Fitting a minibinder around a tryptophan on a bacterial transglycosylase

The most distinctive residue of this site is a tryptophan, set in a helix near the end of a bacterial transglycosylase SLT domain-containing protein. Its broad ring offers a surface to lean on, and its ring NH can donate a hydrogen bond. Every structure and binding effect described here is a computational prediction, not a measurement.

The target: MKTIVVLIFLSFSIYLHAENPDSTKAKIYQNKSIILEAAHKFDINPVYLASIIYVERSYNFSWTDIALDELIAKRGFNSSVGFCQVKIKTAYWIETQITDSLSSFFPRKKYINSLKLSKSPDELFKKLSNDGLNIYYAAAYLRIMQSFWEKSGYSIDKKPGILGTLYSIGLFHNNGKPRKPHTNPMANWFGREVIKSIFLLKHVFE

The starting binder, 73 residues forming two helices joined by a loop: MTRDEKIDLTIIMLLETIKEYNAVRQKKDDIYDDNYGKQPSKEVLEEYERLDKIRQALYKIIRLLKAILKALT

Predicted complex (target, then binder):
């Protein structure tokens, strides 16, 4: 069966079944106090943090239902959503930058004890599987971004679209060189979804 | 079709749609990288928006297929 023909038929059906954004929003509300705590610890805007988490969970299929991924594997299909190794490496990099005062990405001495360097991939995986600690890693990443851009004279503290962009694509180009802070940065598609979700989520934090 | 055949077909469609979604995302990220720190042309901005509309449509289809799969299981 051609994918295009199936997509046309299913697209018509989708018009009758609007997206249910309330499920992910409900999870943000359930984690409100941890989001506020993490945002306060790293001196970042809690609405921006919540919006980035919302978009990440909504649009990144690495966060799909674990039971669904297990079902797919049980039926003998290869899942394309199992990139835990990439997430583990990013989280370890975050721990390293927070704790290494010699790094060009070191945000400030104030935050040096806010995360601890993991001794193994298994320890880090356990931390990331905890929803509260996972939120702290997202906050720490935003703090690293904000501090790195501020050092170069181009603050992004009030630019959630740029924070979202960097969260999505990372701080390094494909060639391994750091993305250079510059004037007038543009949001990518992820950053634009973050901007949209602020309107949706700001009432949770009022 | 049997319930098992519906499940397998839904999984096939879901994985193919996710593959297409990720390919569109990668193409958009490549365009962003090619224009990092520059003012992109009008033609580049229009292509980026066209791809983003495709991404959004694929996202909605993925949501539907996940809902169908959960209803079947």
């Amino acid at each position: 069966m051609k994918t295009i023909v199936v997509l046309i038929f299913l697209s018509f059906s989708i018009y009758l079944h609007a997206e249910n954004p309330d499920s992910t929003k409900a999870k943000i509300y359930q984690n409100k106090s941890i989001i506020l705590e993490a945002a306060h610890k790293f001196d970042i805007n809690p609405v921006y943090l919540a919006s980035i988490i919302y978009v990440e969970r909504s649009y990144n299929f690495s966060w799909t239902d674990i039971a669904l991924d297990e079902l797919i594997a049980k039926r003998g299909f290869n899942s394309s959503v199992g990139f835990c190794q990439v997430k583990i490496k990013t989280a370890y990099w975050i721990e390293t930058q927070i704790t290494d005062s010699l790094s060009s990405f070191f945000p400030r001495k104030k935050y040096i004890n806010s995360l601890k360097l993991s001794k193994s991939p298994d320890e880090l995986f356990k931390k990331l599987s905890n929803d509260g600690l996972n939120i702290y890693y997202a906050a720490a990443y935003l703090r690293i971004m904000q501090s790195f851009w501020e050092k170069s004279g181009y603050s992004i503290d009030k630019k959630p679209g740029i924070l979202g962009t960097l969260y999505s694509i990372g701080l390094f180009h494909n060639n391994g060189k750091p993305r250079k802070p510059h004037t007038n940065p543009m949001a990518n598609w992820f950053g634009r979804e973050v901007i949209k979700s602020i309107f949706l989520l700001k009432h949770v934090f009022e | 079709m049997t319930r098992d055949e519906k499940i397998d077909l839904t999984i096939i469609m879901l994985l193919e749609t996710i593959k297409e979604y990720n390919a569109v995302r990668q193409k958009k990220d490549d365009i962003y990288d090619d224009n990092y720190g520059k003012q992109p042309s009008k033609e580049v901005l229009e292509e980026y928006e066209r791809l983003d509309k495709i991404r959004q449509a694929l996202y909605k289809i993925i949501r539907l297929l996940k809902a169908i799969l959960k209803a079947l299981t």

At the start, the binder's Arg25, Lys28, Tyr48 and Arg55 surrounded that tryptophan, Trp189. Binder Tyr32 and Tyr36 lay against the target stretch leading up to it, while the binder's two ends reached the target around Leu68 to Phe77.

With I61V in its second helix, the binder was predicted to engage the target about as well as before. Ile61 had rested on the target's Leu7, and the shorter valine found no steady partner. That contact apparently counted for little, and the starting design stayed.

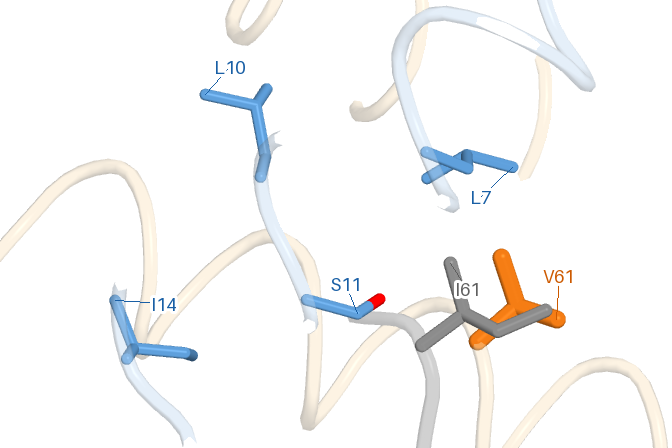
I61V near target Leu7, Leu10, Ser11 and Ile14, with the old side chain in gray, the new one in orange and target residues in blue. Throughout, dashed lines are the polar contacts of just the one model drawn; the text follows the consensus of the predictions, so the two can differ.

Taking on E16K and A67S together brought a predicted improvement in binding. Position 16 had no steady contact before or after, and Ser67 only grazed the target's Ile14 and Glu19. Elsewhere, binder Arg25 gained a hydrogen bond to target Asn60, while binder Tyr59 lost one to target Ser58. The contacts offered no clear explanation, and neither change could be credited alone. Both were carried forward.

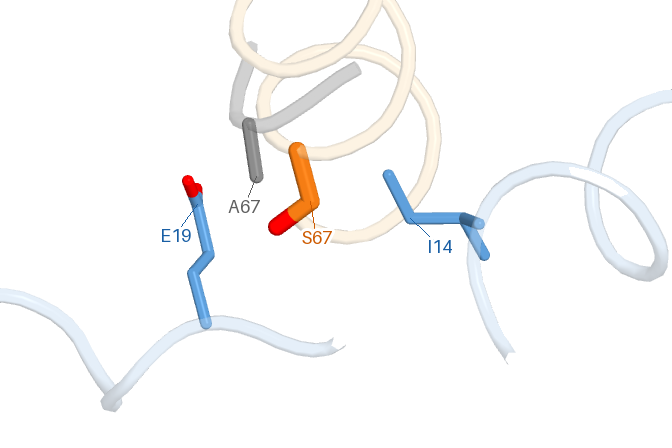
A67S beside target Ile14 and Glu19.

The variant with D29W fell far below the best design so far in predicted binding. Asp29, in the first helix, had hydrogen-bonded to the target's Trp189. With tryptophan in its place, the binder could not be positioned reliably at all. Losing a small hydrogen-bond acceptor and crowding in a large ring may both have contributed.

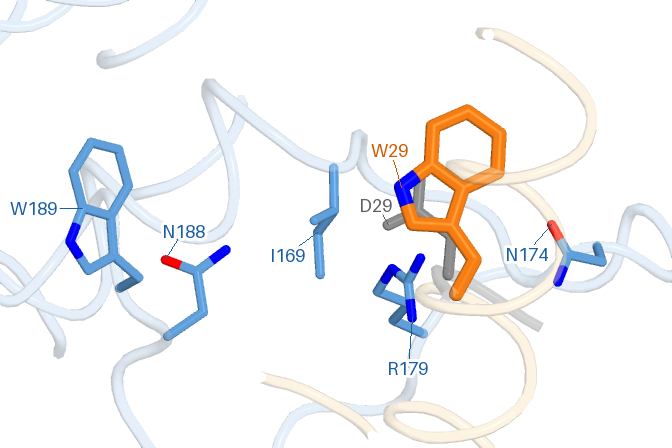
D29W among target Ile169, Asn174, Arg179, Asn188 and Trp189.

Checked in silico, D8W looked like an upgrade. Asp8, early in the first helix, had formed a salt bridge with target Arg75 and touched Phe77. Trp8 instead lay on target Ile8, and the pose shifted. Binder Asp4 and Ile7 also let go of Arg75, while binder Asn22 gained a hydrogen bond to the backbone of target Phe61. The large nonpolar ring probably favored an arrangement against the target's hydrophobic N-terminal segment, so the benefit may reflect the whole rearrangement. The change was kept.

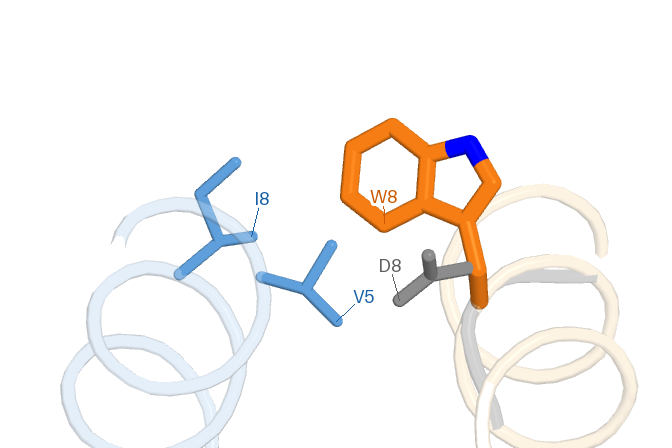
D8W near target Val5 and Ile8, with the old binder laid onto the new pose.

Adding I62T made no real difference to predicted binding. Threonine, branched like isoleucine but smaller and more polar, still sat against the target's Phe61, although binder Asn22 lost its backbone hydrogen bond there. Ile62 stayed.

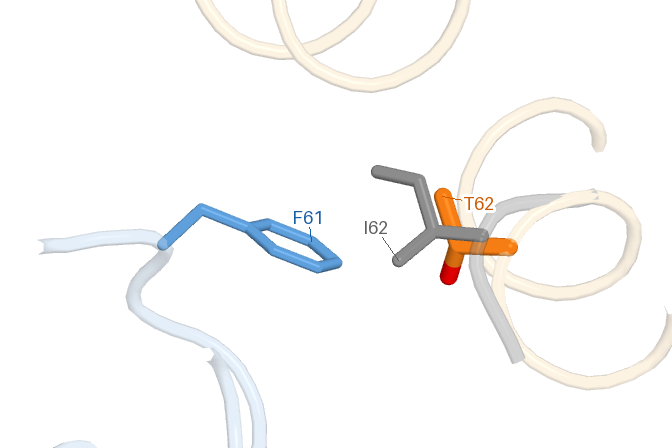
I62T next to target Phe61.

The L14Q change was computed to be neutral. Leu14, in the first helix, had only brushed target Leu16, and glutamine made no lasting contact. There seemed to be little to lose at this position, and the leucine remained.

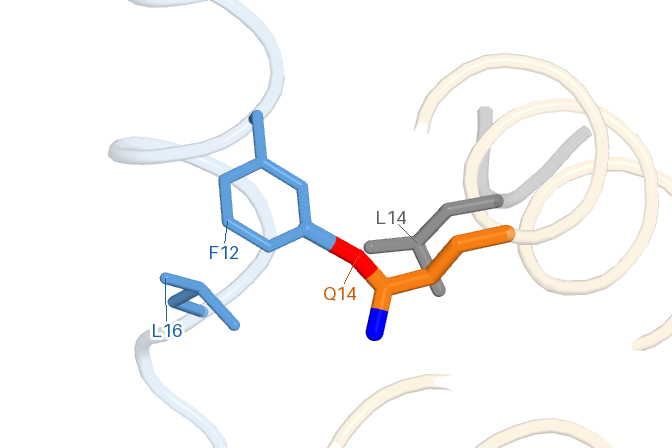
L14Q near target Phe12 and Leu16.

With K28M and Y36W, the binder's expected engagement was preserved. Met28 lay on target Trp189 as the lysine had. In the binder's loop, Trp36 kept the tyrosine's contacts with target His173, Arg179 and His182 and its hydrogen bond to the Lys180 backbone, and also reached Trp149. The larger ring evidently fitted, but the pair brought no net gain and was not adopted.

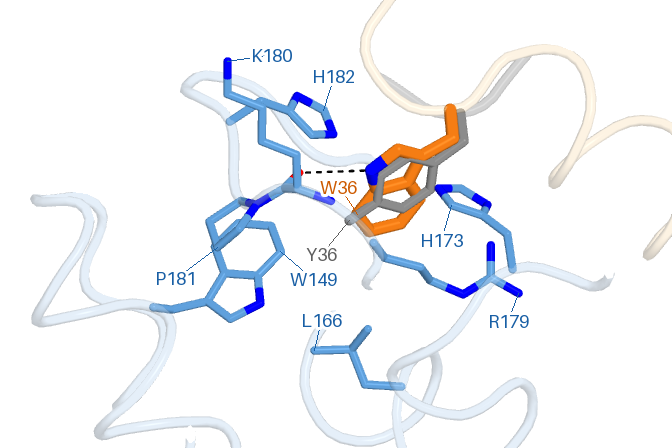
Y36W among target Trp149, Leu166, His173, Arg179, Lys180, Pro181 and His182.

Taking on Y59W and L69Y resulted in a predicted loss of binding. Binder Trp59 retained the tyrosine's contacts with target Ser58, Tyr59 and Phe61 and added Pro21. Binder Leu69, however, had nestled against target Phe9, whereas Tyr69 merely skimmed Ser13. Binder Lys66 also lost its hydrogen bond to the backbone of target Ala18. Two bulkier side chains may have unsettled the second helix, though their effects could not be separated.

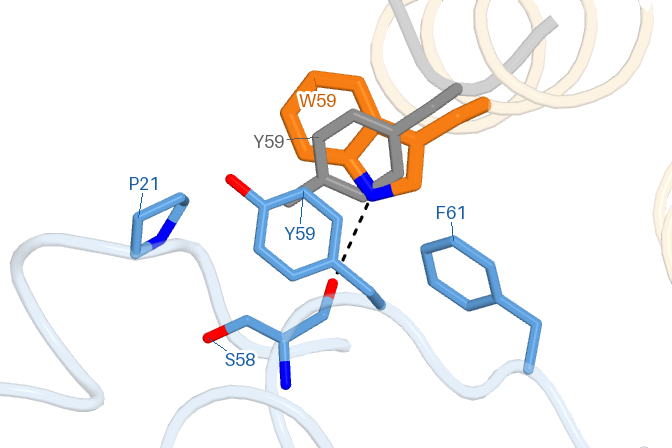
Binder Y59W beside target Pro21, Ser58, Tyr59 and Phe61.

The binder with Y48F was predicted to underperform the best design so far. Tyr48, in the second helix, had pressed against target Asn188 and Trp189 and hydrogen-bonded to the Trp189 backbone. Phenylalanine lacks only the hydroxyl, yet it held none of these contacts, and binder Asp52 lost its salt bridge to target Arg192. The hydroxyl probably anchored the ring and steadied its neighbors.

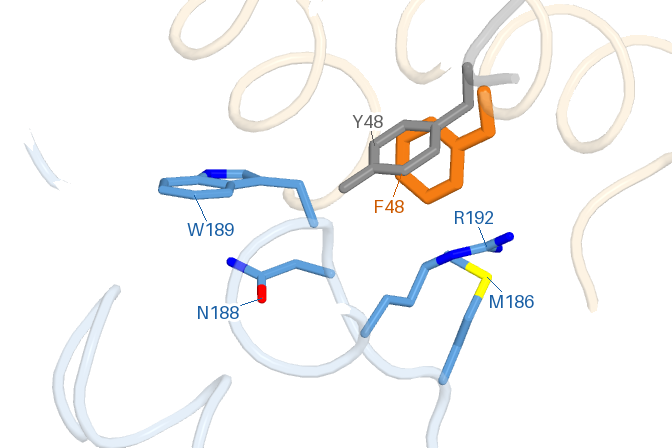
Y48F near target Met186, Asn188, Trp189 and Arg192.

In silico, K66R looked like a wash. Lysine and arginine are both long, positive hydrogen-bond donors, and each reached from the second helix to the backbone of target Ala18. Lys66 stayed.

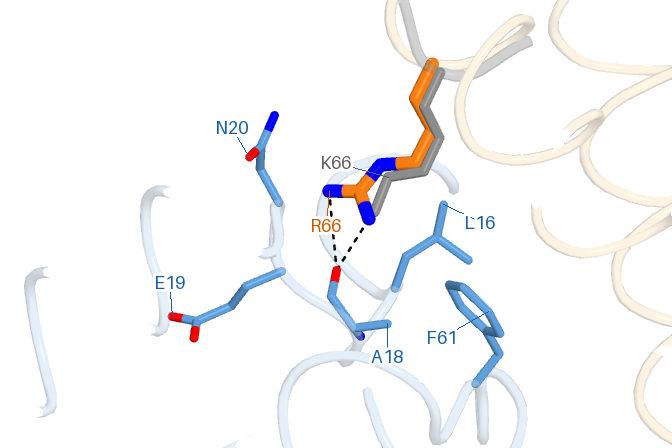
K66R near target Leu16, Ala18, Glu19, Asn20 and Phe61.

Adding Y36V made predicted binding much weaker. Valine gave up the tyrosine's contacts with target His173 and Arg179 and its hydrogen bond to the Lys180 backbone, keeping only a faint touch on His182. Since tryptophan had maintained all of these, this loop position seems to need a large ring that can also donate a hydrogen bond.

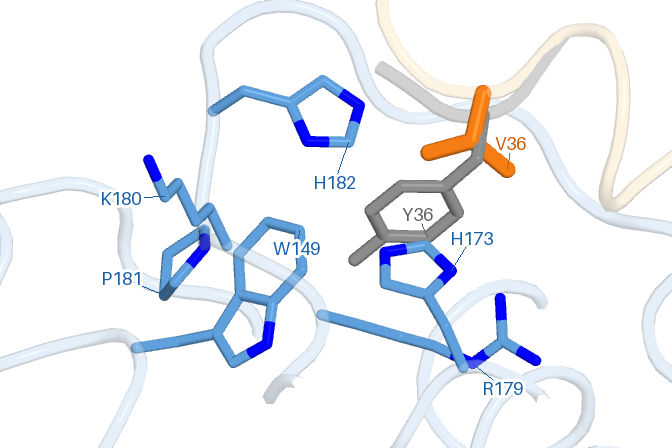
Y36V among target Trp149, His173, Arg179, Lys180, Pro181 and His182.

The N22F change hurt computed binding. Phe22, in the first helix, settled against target Leu16 and Phe61 but could not replace the asparagine's hydrogen bond to the Phe61 backbone. Despite some new contacts elsewhere, binder Ile18 came off Phe61 and binder Lys66 lost its bond to target Ala18. I62T had shed the Asn22 bond without penalty, so the ring's disturbance of its neighbors is the likelier cause.

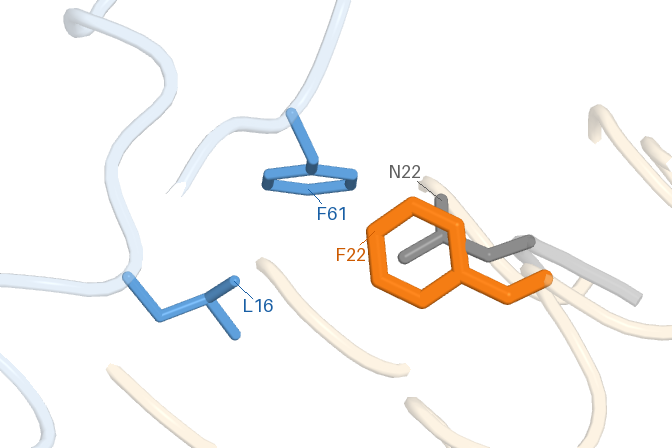
N22F beside target Leu16 and Phe61.

With L69A, the binder's engagement was predicted to hold steady. Alanine touched target Leu10 in place of Phe9, and binder Asp4 and Ile11 picked up contacts with target Thr3 and Leu10, respectively. This end of the interface seemed adaptable, which suggests that leaving Phe9 did not by itself explain the Y59W and L69Y result. Leu69 stayed.

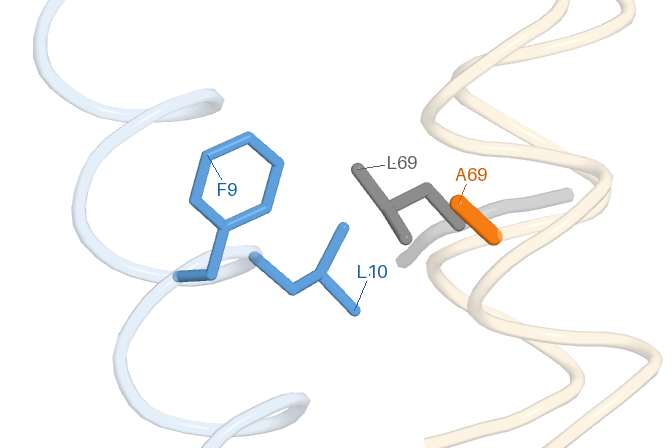
L69A near target Phe9 and Leu10.

Taking on L14M produced no appreciable change in modelled binding. Methionine lay against target Ile14, where leucine had just grazed Leu16, and binder Trp8, Ile11 and Leu15 found new nonpolar contacts. As with glutamine, the side chain here hardly seemed to matter, and the change was not kept.

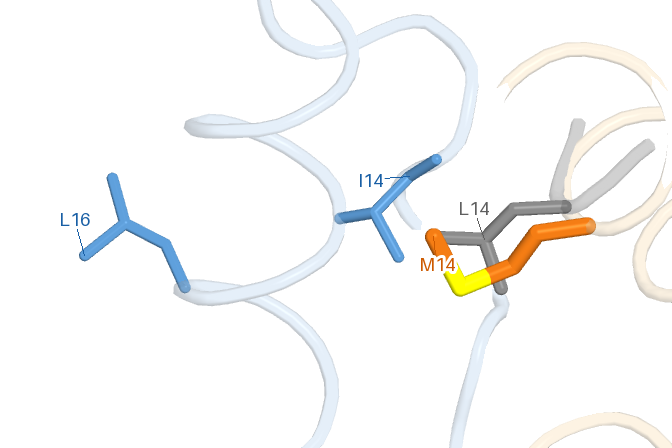
Binder L14M near target Ile14 and Leu16.

The variant with Q56K matched the best design so far in predicted binding. Gln56, in the second helix, had been loosely in touch with target Glu193 and Lys196. Lysine put a positive charge close to Lys196, but any repulsion appeared mild, perhaps because both flexible side chains could move aside. Gln56 remained.

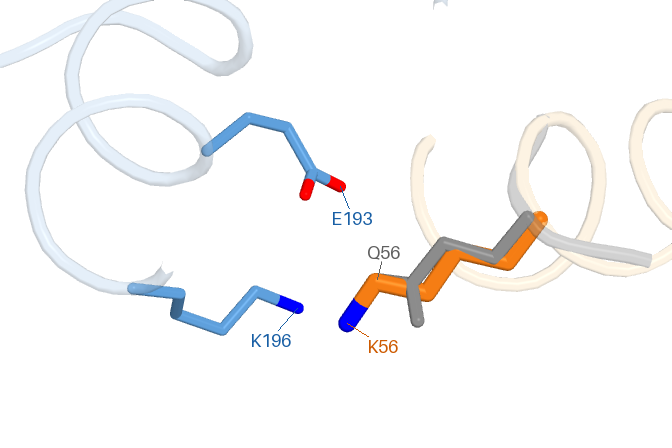
Q56K beside target Glu193 and Lys196.

Checked in silico, R63P with K66R came out about even. Pro63 lost the arginine's contact with target Pro21, while Arg66 kept the hydrogen bond to the target's Ala18 backbone and also touched His17. Proline usually strains a helix, but no net cost showed here. Neither change was adopted.

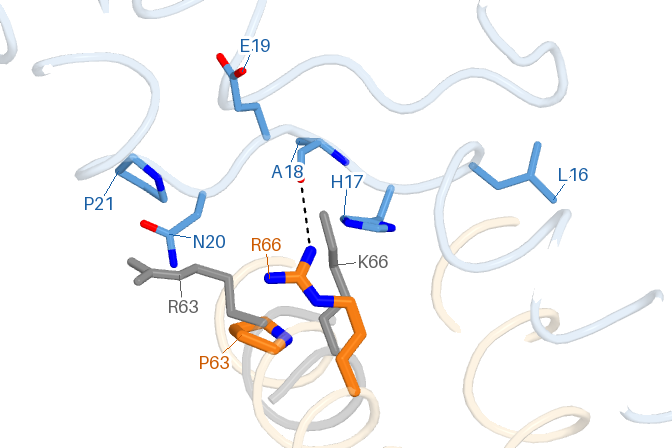
R63P and K66R near target Leu16, His17, Ala18, Glu19, Asn20 and Pro21.

Adding K28L was predicted to make binding tighter. Like lysine, leucine lay on target Trp189, but it offered the ring a compact, uncharged surface, which plausibly suited it better. Methionine here had only broken even, though in the company of Y36W. Binder Leu45 and Tyr48 gained contacts with target Met186 and Arg192, as they had in that variant, and binder Gln56 gained a hydrogen bond to target Lys196. The change was kept.

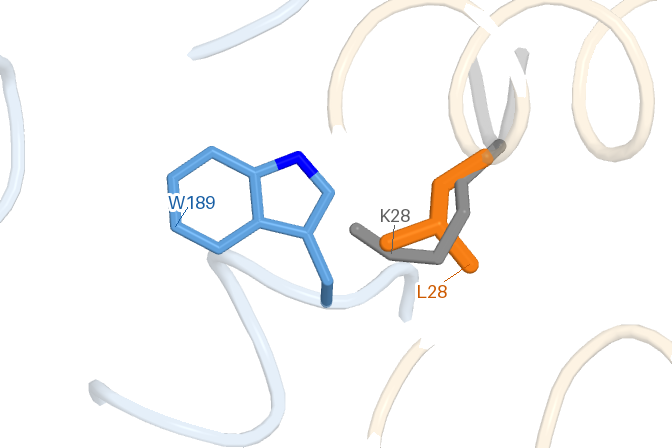
K28L against target Trp189.

The best design overall carried D8W, E16K, K28L and A67S. It was predicted to bind far better than the start, with a confidently modelled interface.

Its sequence: MTRDEKIWLTIIMLLKTIKEYNAVRQKLDDIYDDNYGKQPSKEVLEEYERLDKIRQALYKIIRLLKSILKALT

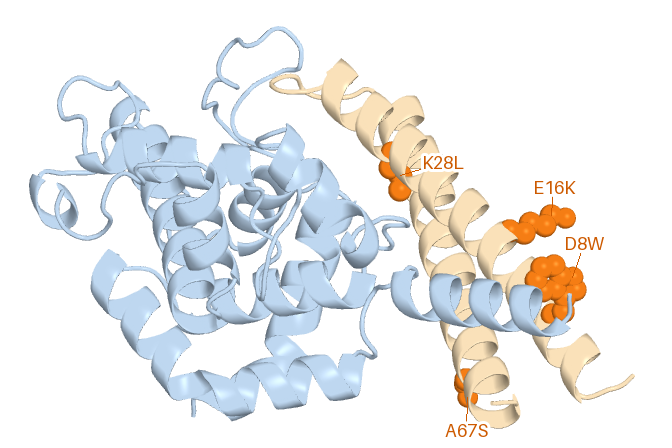
The whole final complex, with the target in pale blue, the binder in pale orange and the side chains that differ from the start as orange spheres.

The predictions favor a binder built around the target's Trp189 and the loop before it. That means leucine at binder position 28 against the ring, a small acceptor such as Asp29 beside it, and Tyr48 with its hydroxyl on the backbone. Position 36 calls for a large, hydrogen-bonding aromatic, tyrosine or tryptophan. Binder Tyr32 and the salt bridges from Asp33 to target Arg179, Glu49 and Asp52 to Arg192, and Arg55 to Glu193 complete this region, though none was varied.

Around target Phe61, the models favor a small polar Asn22 among binder Ile18, Tyr21, Tyr59 and Ile62, with lysine or arginine at 66 reaching target Ala18. They also prefer the arrangement that came with Trp8, in which binder Ile11, Leu15 and Leu69 cover target Phe9 and Phe12, although Trp8 itself had no steady contact in the final model. Binder positions 14, 56, 61 and 62 tolerated the substitutions tried, as did 69 with alanine. The predictions argue against bulky rings at 22 or 29, a small side chain at 36, removing the hydroxyl at 48, and enlarging 59 and 69 together.